# Side-chain replacements in a minibinder against a PRC-barrel protein

Target, a PRC-barrel domain-containing protein from the Parcubacteria group: MVINLRKLFCLPVYTESGKKLGKVFDLELDVDSHTVVRYLVRSNFLSVKYLLVQSNSIKAIKEDKIIVEDSVEKISSVETSPGMVLEE

Starting binder, 80 residues: SPEIEDAVTNSVTMMIFYLRMMRYTGDPSLAPEFLQRLRELRRLAAMEEDPEMKAAIEAVIRQLERAYRRVMRRIAEAAQ

Backbone model:
Amino acid sequence: MVINLRKLFCLPVYTESGKKLGKVFDLELDVDSHTVVRYLVRSNFLSVKYLLVQSNSIKAIKEDKIIVEDSVEKISSVETSPGMVLEE
Amino acid sequence: SPEIEDAVTNSVTMMIFYLRMMRYTGDPSLAPEFLQRLRELRRLAAMEEDPEMKAAIEAVIRQLERAYRRVMRRIAEAAQ
Repeated sequence: MVINLRKLFCLPVYTESGKKLGKVFDLELDVDSHTVVRYLVRSNFLSVKYLLVQSNSIKAIKEDKIIVEDSVEKISSVETSPGMVLEE
Repeated sequence: SPEIEDAVTNSVTMMIFYLRMMRYTGDPSLAPEFLQRLRELRRLAAMEEDPEMKAAIEAVIRQLERAYRRVMRRIAEAAQ
């Protein structure tokens, strides 16, 4: 399956056990291998934290959701300011 | 409400994406898409009854409007 960024962004992310972690709002590529290495996931537009979901933690990417390992929440949490993007 | 919050989150994510694309490319052609989402955010803010959530939506609208003006100014200046 191939997915464009407009559909990938805002895609909800769930753990295998069914916990909703948030939605995709950005991604990171390795420029040498041309592969997506991390997905950035946040709960909502107010969140001061987001998750860096490693690609190897993804179990499935479906048309309507992403499924990830249950352990991802413990490993990947990062704090940021929601306004950082808007200050450039 | 959870439904309004979800719709706001989707629109904010897409609006930031549009701003980044226009800033990077120097091409303002996504401006109508951005402005359509801005109108949607204003409507959602008007519908939201919780004062804290309403204020949060209005604050992010102001941030996005400022960023939009900066991006459009940079594009216009580069075209001179």

The target site included a hydrophobic patch around Phe9 and Cys10, the charged residues Arg6, Lys23 and Asp26, and loops carrying Phe45 and Leu86. The binder met it with helices 1 and 3 and served as the first lead. All structures and binding effects here were computed, not measured in a laboratory.

## The hydrophobic patch and its borders

In round 1, with Phe17Asp, Gln63Val, Arg70Leu and Arg74Lys, predicted binding came out far weaker than for the current lead. No reliable complex emerged. Binder Phe17 had rested against target Phe9, a poor neighbour for a carboxylate, and leucine could not reproduce Arg70's hydrogen bond to the target's Leu86 backbone.

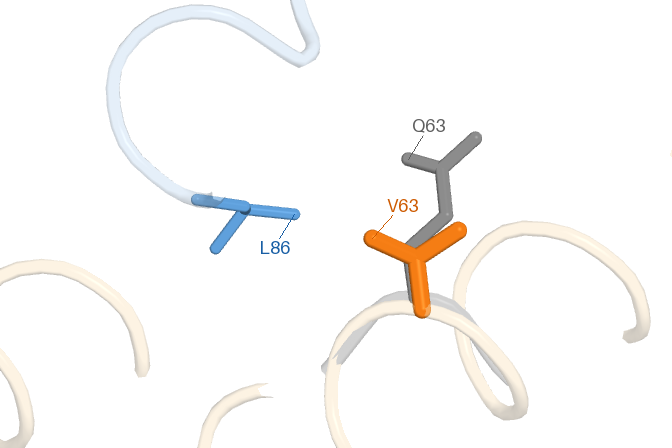
Gln63Val near target Leu86, overlaid on the earlier pose, with the old side chain gray, the new one orange and target residues blue. Each close-up shows one of several predicted models, with close polar atoms joined by dashes; some don't hold up in repeat predictions, and the text doesn't count them.

Modelling Thr9Ser, Arg20Glu and Leu64Phe in round 2 suggested much poorer binding. The pose was uncertain, but charge repulsion was a plausible cause: binder Arg20 had formed a salt bridge with target Asp26, and glutamate put like charges together.

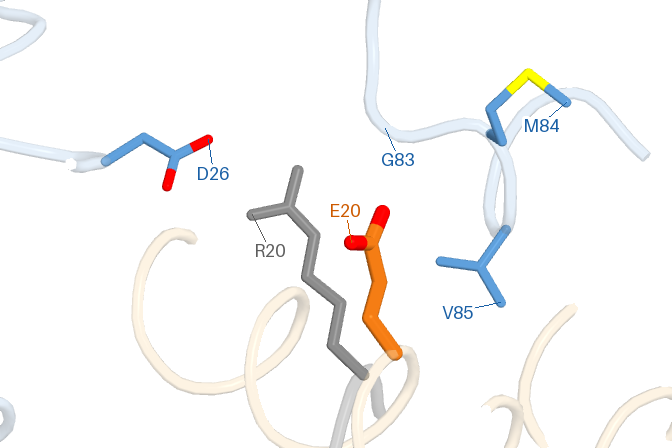
Arg20Glu with target Asp26 and Val85.

The round 3 binder, bearing Glu5Lys, Phe17His, Ile57Thr and Leu64Phe, greatly underperformed the current lead in prediction. It found no convincing placement. Reversing binder Glu5's charge may have disturbed its hydrogen bond to target Asn44, while histidine offered target Phe9 a more polar partner.

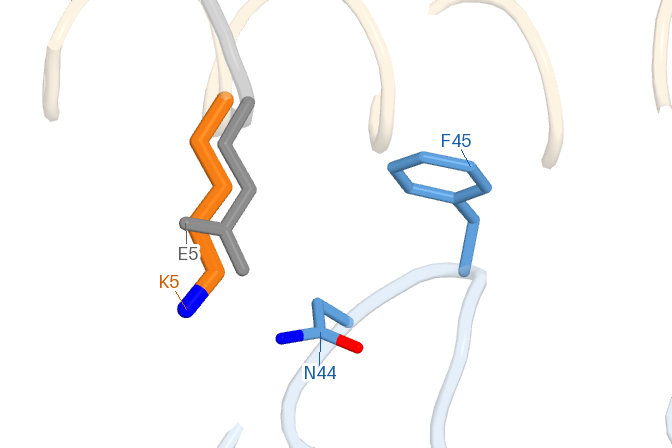
Glu5Lys, overlaid on the earlier pose, with target Asn44 and Phe45.

In round 4, computed binding with Glu5Tyr, Thr9Leu and Val12Asp worsened sharply, leaving the geometry unresolved. Leucine lacked the hydroxyl with which binder Thr9 could bond to the target's Phe45 backbone. Aspartate also put a charge where binder Val12 had touched that residue's ring.

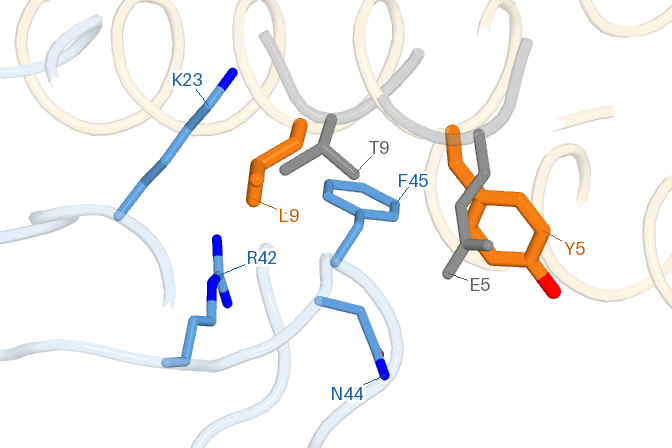
Thr9Leu and Glu5Tyr with target Lys23, Arg42, Asn44 and Phe45.

In round 5, the modelled interaction with the Thr13Tyr and Phe17Tyr variant suffered badly. No trustworthy pose remained. Binder Thr13 had fitted against target Cys10 and Phe25 while hydrogen-bonding to Arg42, a space that tyrosine probably overfilled.

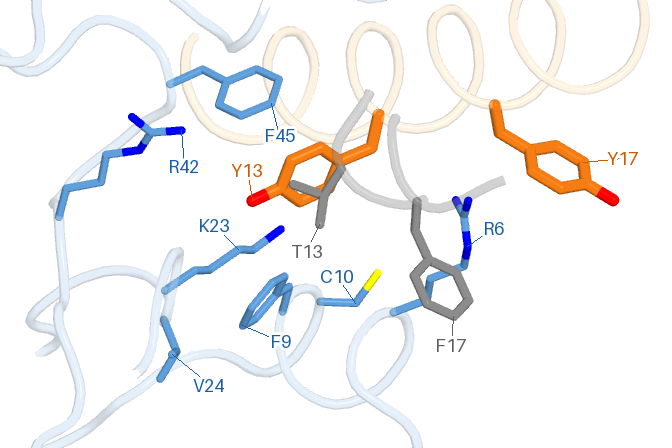
Thr13Tyr and Phe17Tyr with target Phe9, Cys10 and Arg42.

In round 6, Glu5Leu, Thr13Val and Phe17Tyr were predicted to weaken binding greatly. The arrangement was again uncertain. Valine matched threonine's size but could not hydrogen-bond to target Arg42. However, Phe17Tyr was shared with round 5, so the fault could not be assigned to binder position 13 alone.

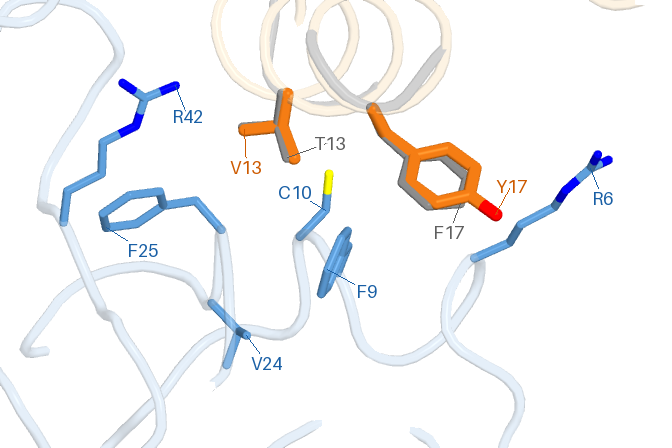
Thr13Val and Phe17Tyr, overlaid on the earlier pose, with target Phe9, Cys10, Phe25 and Arg42.

## The Phe45 loop

With Leu30Glu, Ala56Val, Ile57Val and Val60Ile in round 7, predicted binding came out far weaker. The binder could not be placed reliably. Its Ala56 had touched target Phe45 and Leu46, and its Val60 had touched Phe45, so enlarging both may have crowded the loop.

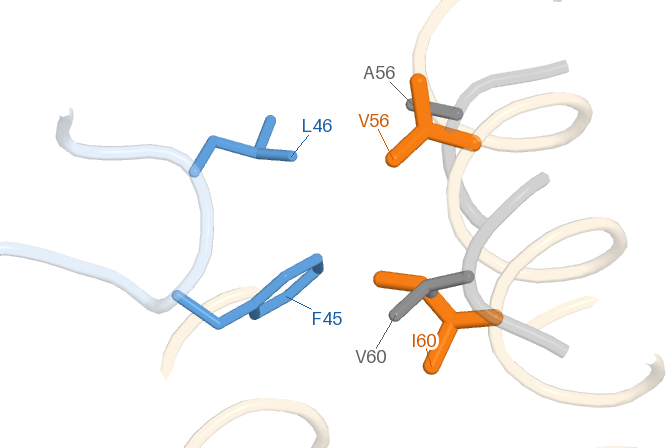
Ala56Val and Val60Ile with target Phe45 and Leu46.

## The charged residues and neighbouring surfaces

Modelling Glu5Gln, Phe17Tyr, Arg20Leu and Arg23Asp in round 8 suggested much poorer binding, with no dependable structure. Leucine removed the positive partner of target Asp26. Aspartate, replacing binder Arg23 beside target Glu88, may have added repulsion.

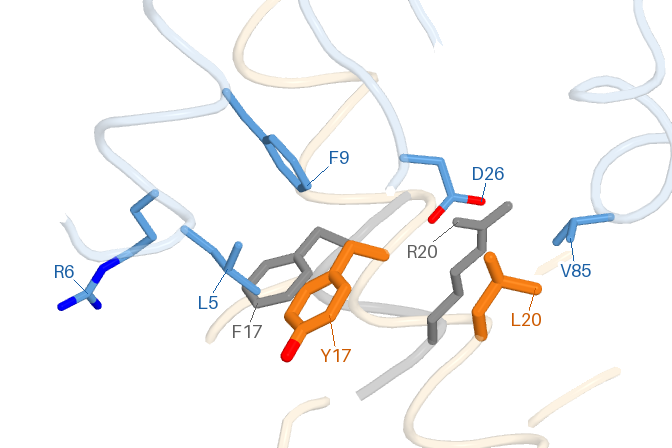
Arg20Leu and Phe17Tyr with target Arg6, Phe9, Asp26 and Val85.

The round 9 binder, bearing Asn10Asp and Phe17Leu, outperformed the current lead in prediction and replaced it. Binder Asp10 turned a hydrogen bond with target Lys23 into a salt bridge and kept the contact with Cys10. Binder Leu17 still met target Phe9 and also reached Arg6, which gained a salt bridge to binder Glu33. Charge pairing and a smaller nonpolar side chain may both have helped.

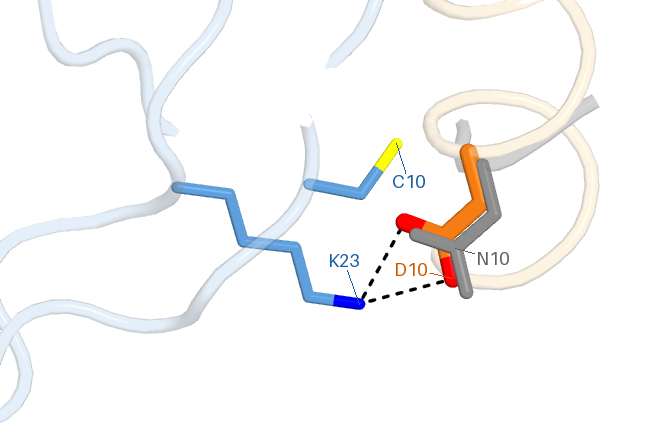
Asn10Asp with target Cys10 and Lys23.

In round 10, computed binding with Val8Glu, Asp10Ile, Met21Trp and Ala67Trp worsened greatly. The pose became uncertain. Isoleucine could not keep the salt bridge to target Lys23, and tryptophan may have been too large where binder Ala67 had met target Leu86.

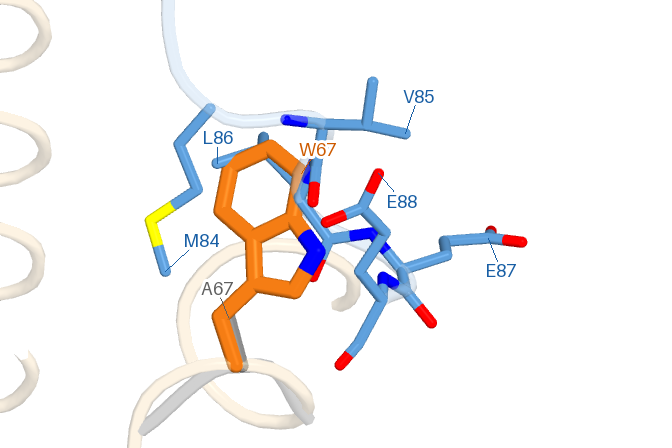
Ala67Trp, overlaid on the earlier pose, with target Met84 through Glu88.

In round 11, the modelled interaction with the Met53Trp, Gln63Arg and Leu64Lys variant suffered severely, and no credible complex formed. Binder Met53 had lain against target Phe45 and Leu46, where a rigid indole may have fitted poorly. Lysine also brought charge to a position that had grazed target Leu86.

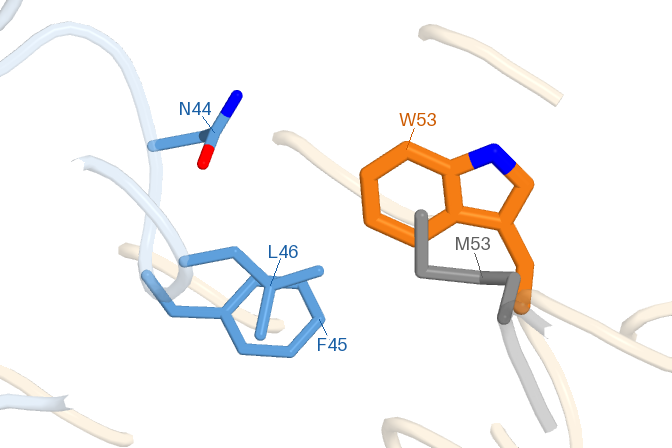
Met53Trp with target Asn44, Phe45 and Leu46.

In round 12, Leu17Glu and Arg70Ala were predicted to weaken binding greatly. Placement was unreliable. Despite nearby target Arg6, glutamate probably suited the Phe9 surface poorly, and alanine removed binder Arg70's hydrogen bond to the target's Leu86 backbone. Round 1 had combined similar changes, so their effects remained entangled.

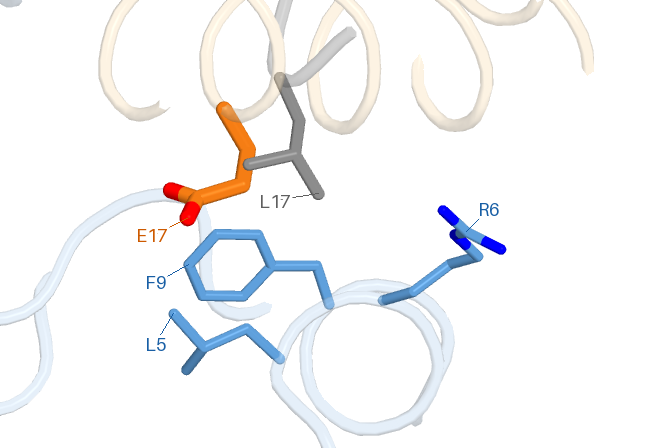
Leu17Glu with target Leu5, Arg6 and Phe9.

## Packing around Asn44 and Phe45

With Glu5Leu, Arg20Lys and Met21Leu in round 13, predicted binding came out stronger, and this variant became the current lead. Binder Leu5 gave up the hydrogen bond to target Asn44 but lay against both Asn44 and Phe45. Binder Lys20 preserved the salt bridge to target Asp26, while Leu21 made no consistent contact. Elsewhere, binder Leu17 reached target Leu5, and binder Thr9 lost its packing against target Phe45. Glu5Leu had also appeared in round 6, so its value evidently depended on the accompanying residues.

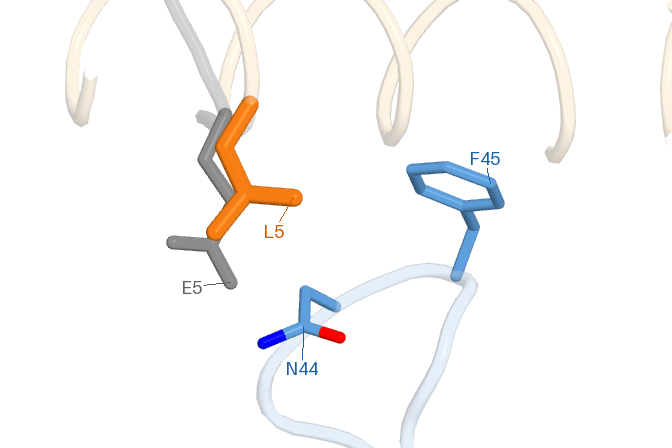
Glu5Leu with target Asn44 and Phe45.

Modelling Val12Leu, Gln63Ile and Arg74Asn in round 14 suggested poorer binding. Binder Leu12 still touched target Phe45, and positions 63 and 74 stayed out of steady contact. Binder Leu5 gained target Leu46, but binder Met53 and Ala67 lost target Phe45 and Leu86, respectively. The longer leucine may have shifted helix 3 away.

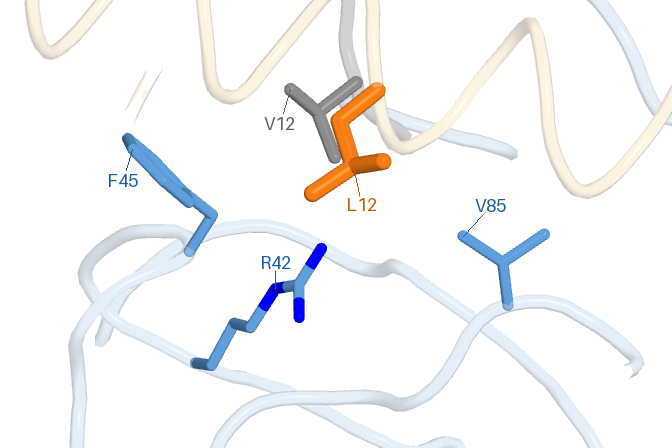
Val12Leu with target Arg42, Phe45 and Val85.

The round 15 binder, bearing Val8Ala, Ile16Thr, Leu30Asp and Val60Ala, outperformed the current lead in prediction and was carried forward. Binder Asp30 took over from Glu33 as the salt-bridge partner of target Arg6, which binder Leu21 now touched. Both new alanines only brushed target Phe45, while binder Thr9 regained its packing there. Binder Thr16 lost target Val85, and binder Met53 left the Phe45 loop. Smaller side chains may have let helix 1 settle better, though these mixed contacts did not fully explain the gain.

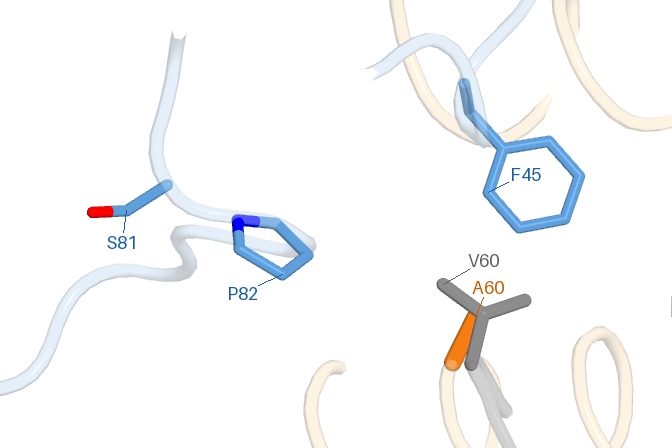
Val60Ala with target Phe45, Ser81 and Pro82.

In round 16, computed binding with Leu5His, Thr9Trp and Lys20Phe worsened drastically, and no pose could be trusted. Histidine made the binder's contact with target Asn44, Phe45 and Leu46 more polar. Tryptophan replaced the small threonine bonded to the target's Phe45 backbone, and phenylalanine could not form the salt bridge to target Asp26.

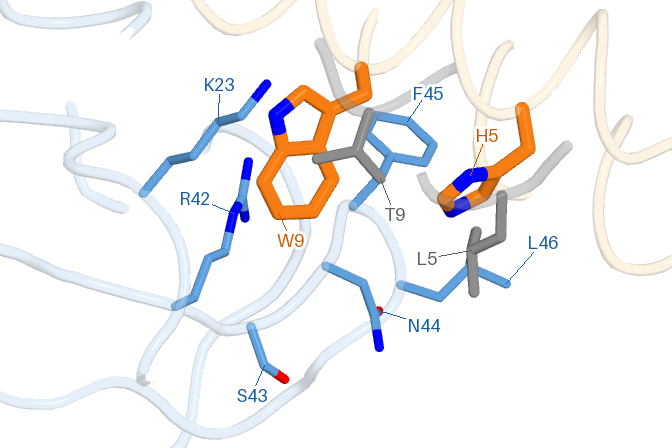
Thr9Trp and Leu5His with target Arg42 through Leu46.

## The interface as a whole

The best design combined the replacements of rounds 9, 13 and 15. It was predicted to bind far better than the starting binder, with a confidently modelled interface.

Final sequence: SPEILDAATDSVTMMTLYLKLMRYTGDPSDAPEFLQRLRELRRLAAMEEDPEMKAAIEAAIRQLERAYRRVMRRIAEAAQ

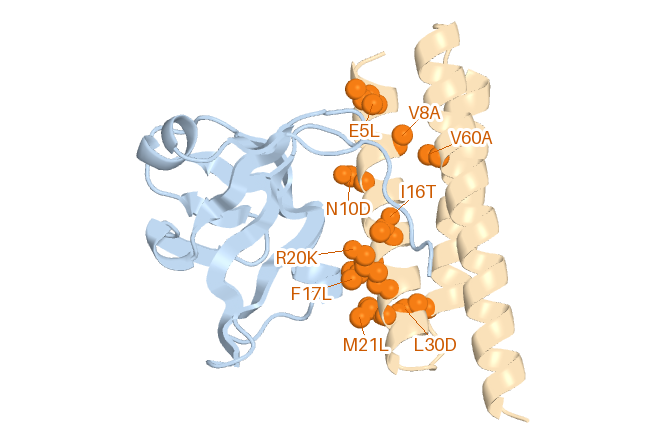
The final complex, with the target pale blue, the binder pale orange and side chains differing from the start as orange spheres.

Because replacements always came in groups, preferences at single positions remained inferences. The predictions favored an interface carried mainly by binder helix 1, with leucine at 5 and valine at 12 against target Phe45, and methionine at 14 and leucine at 17 against target Phe9. They favored keeping the small, hydrogen-bonding threonines at binder positions 9 and 13, facing the target's Phe45 backbone and Arg42.

Around this core they favored complementary charges: binder aspartates at 6 and 10 for target Lys23, aspartate at 30 for target Arg6, and lysine or arginine at 20 for target Asp26. They argued against polar or charged residues at binder position 17, loss of the positive charge at 20, and added bulk at 9, 12, 13, 53, 56 or 60.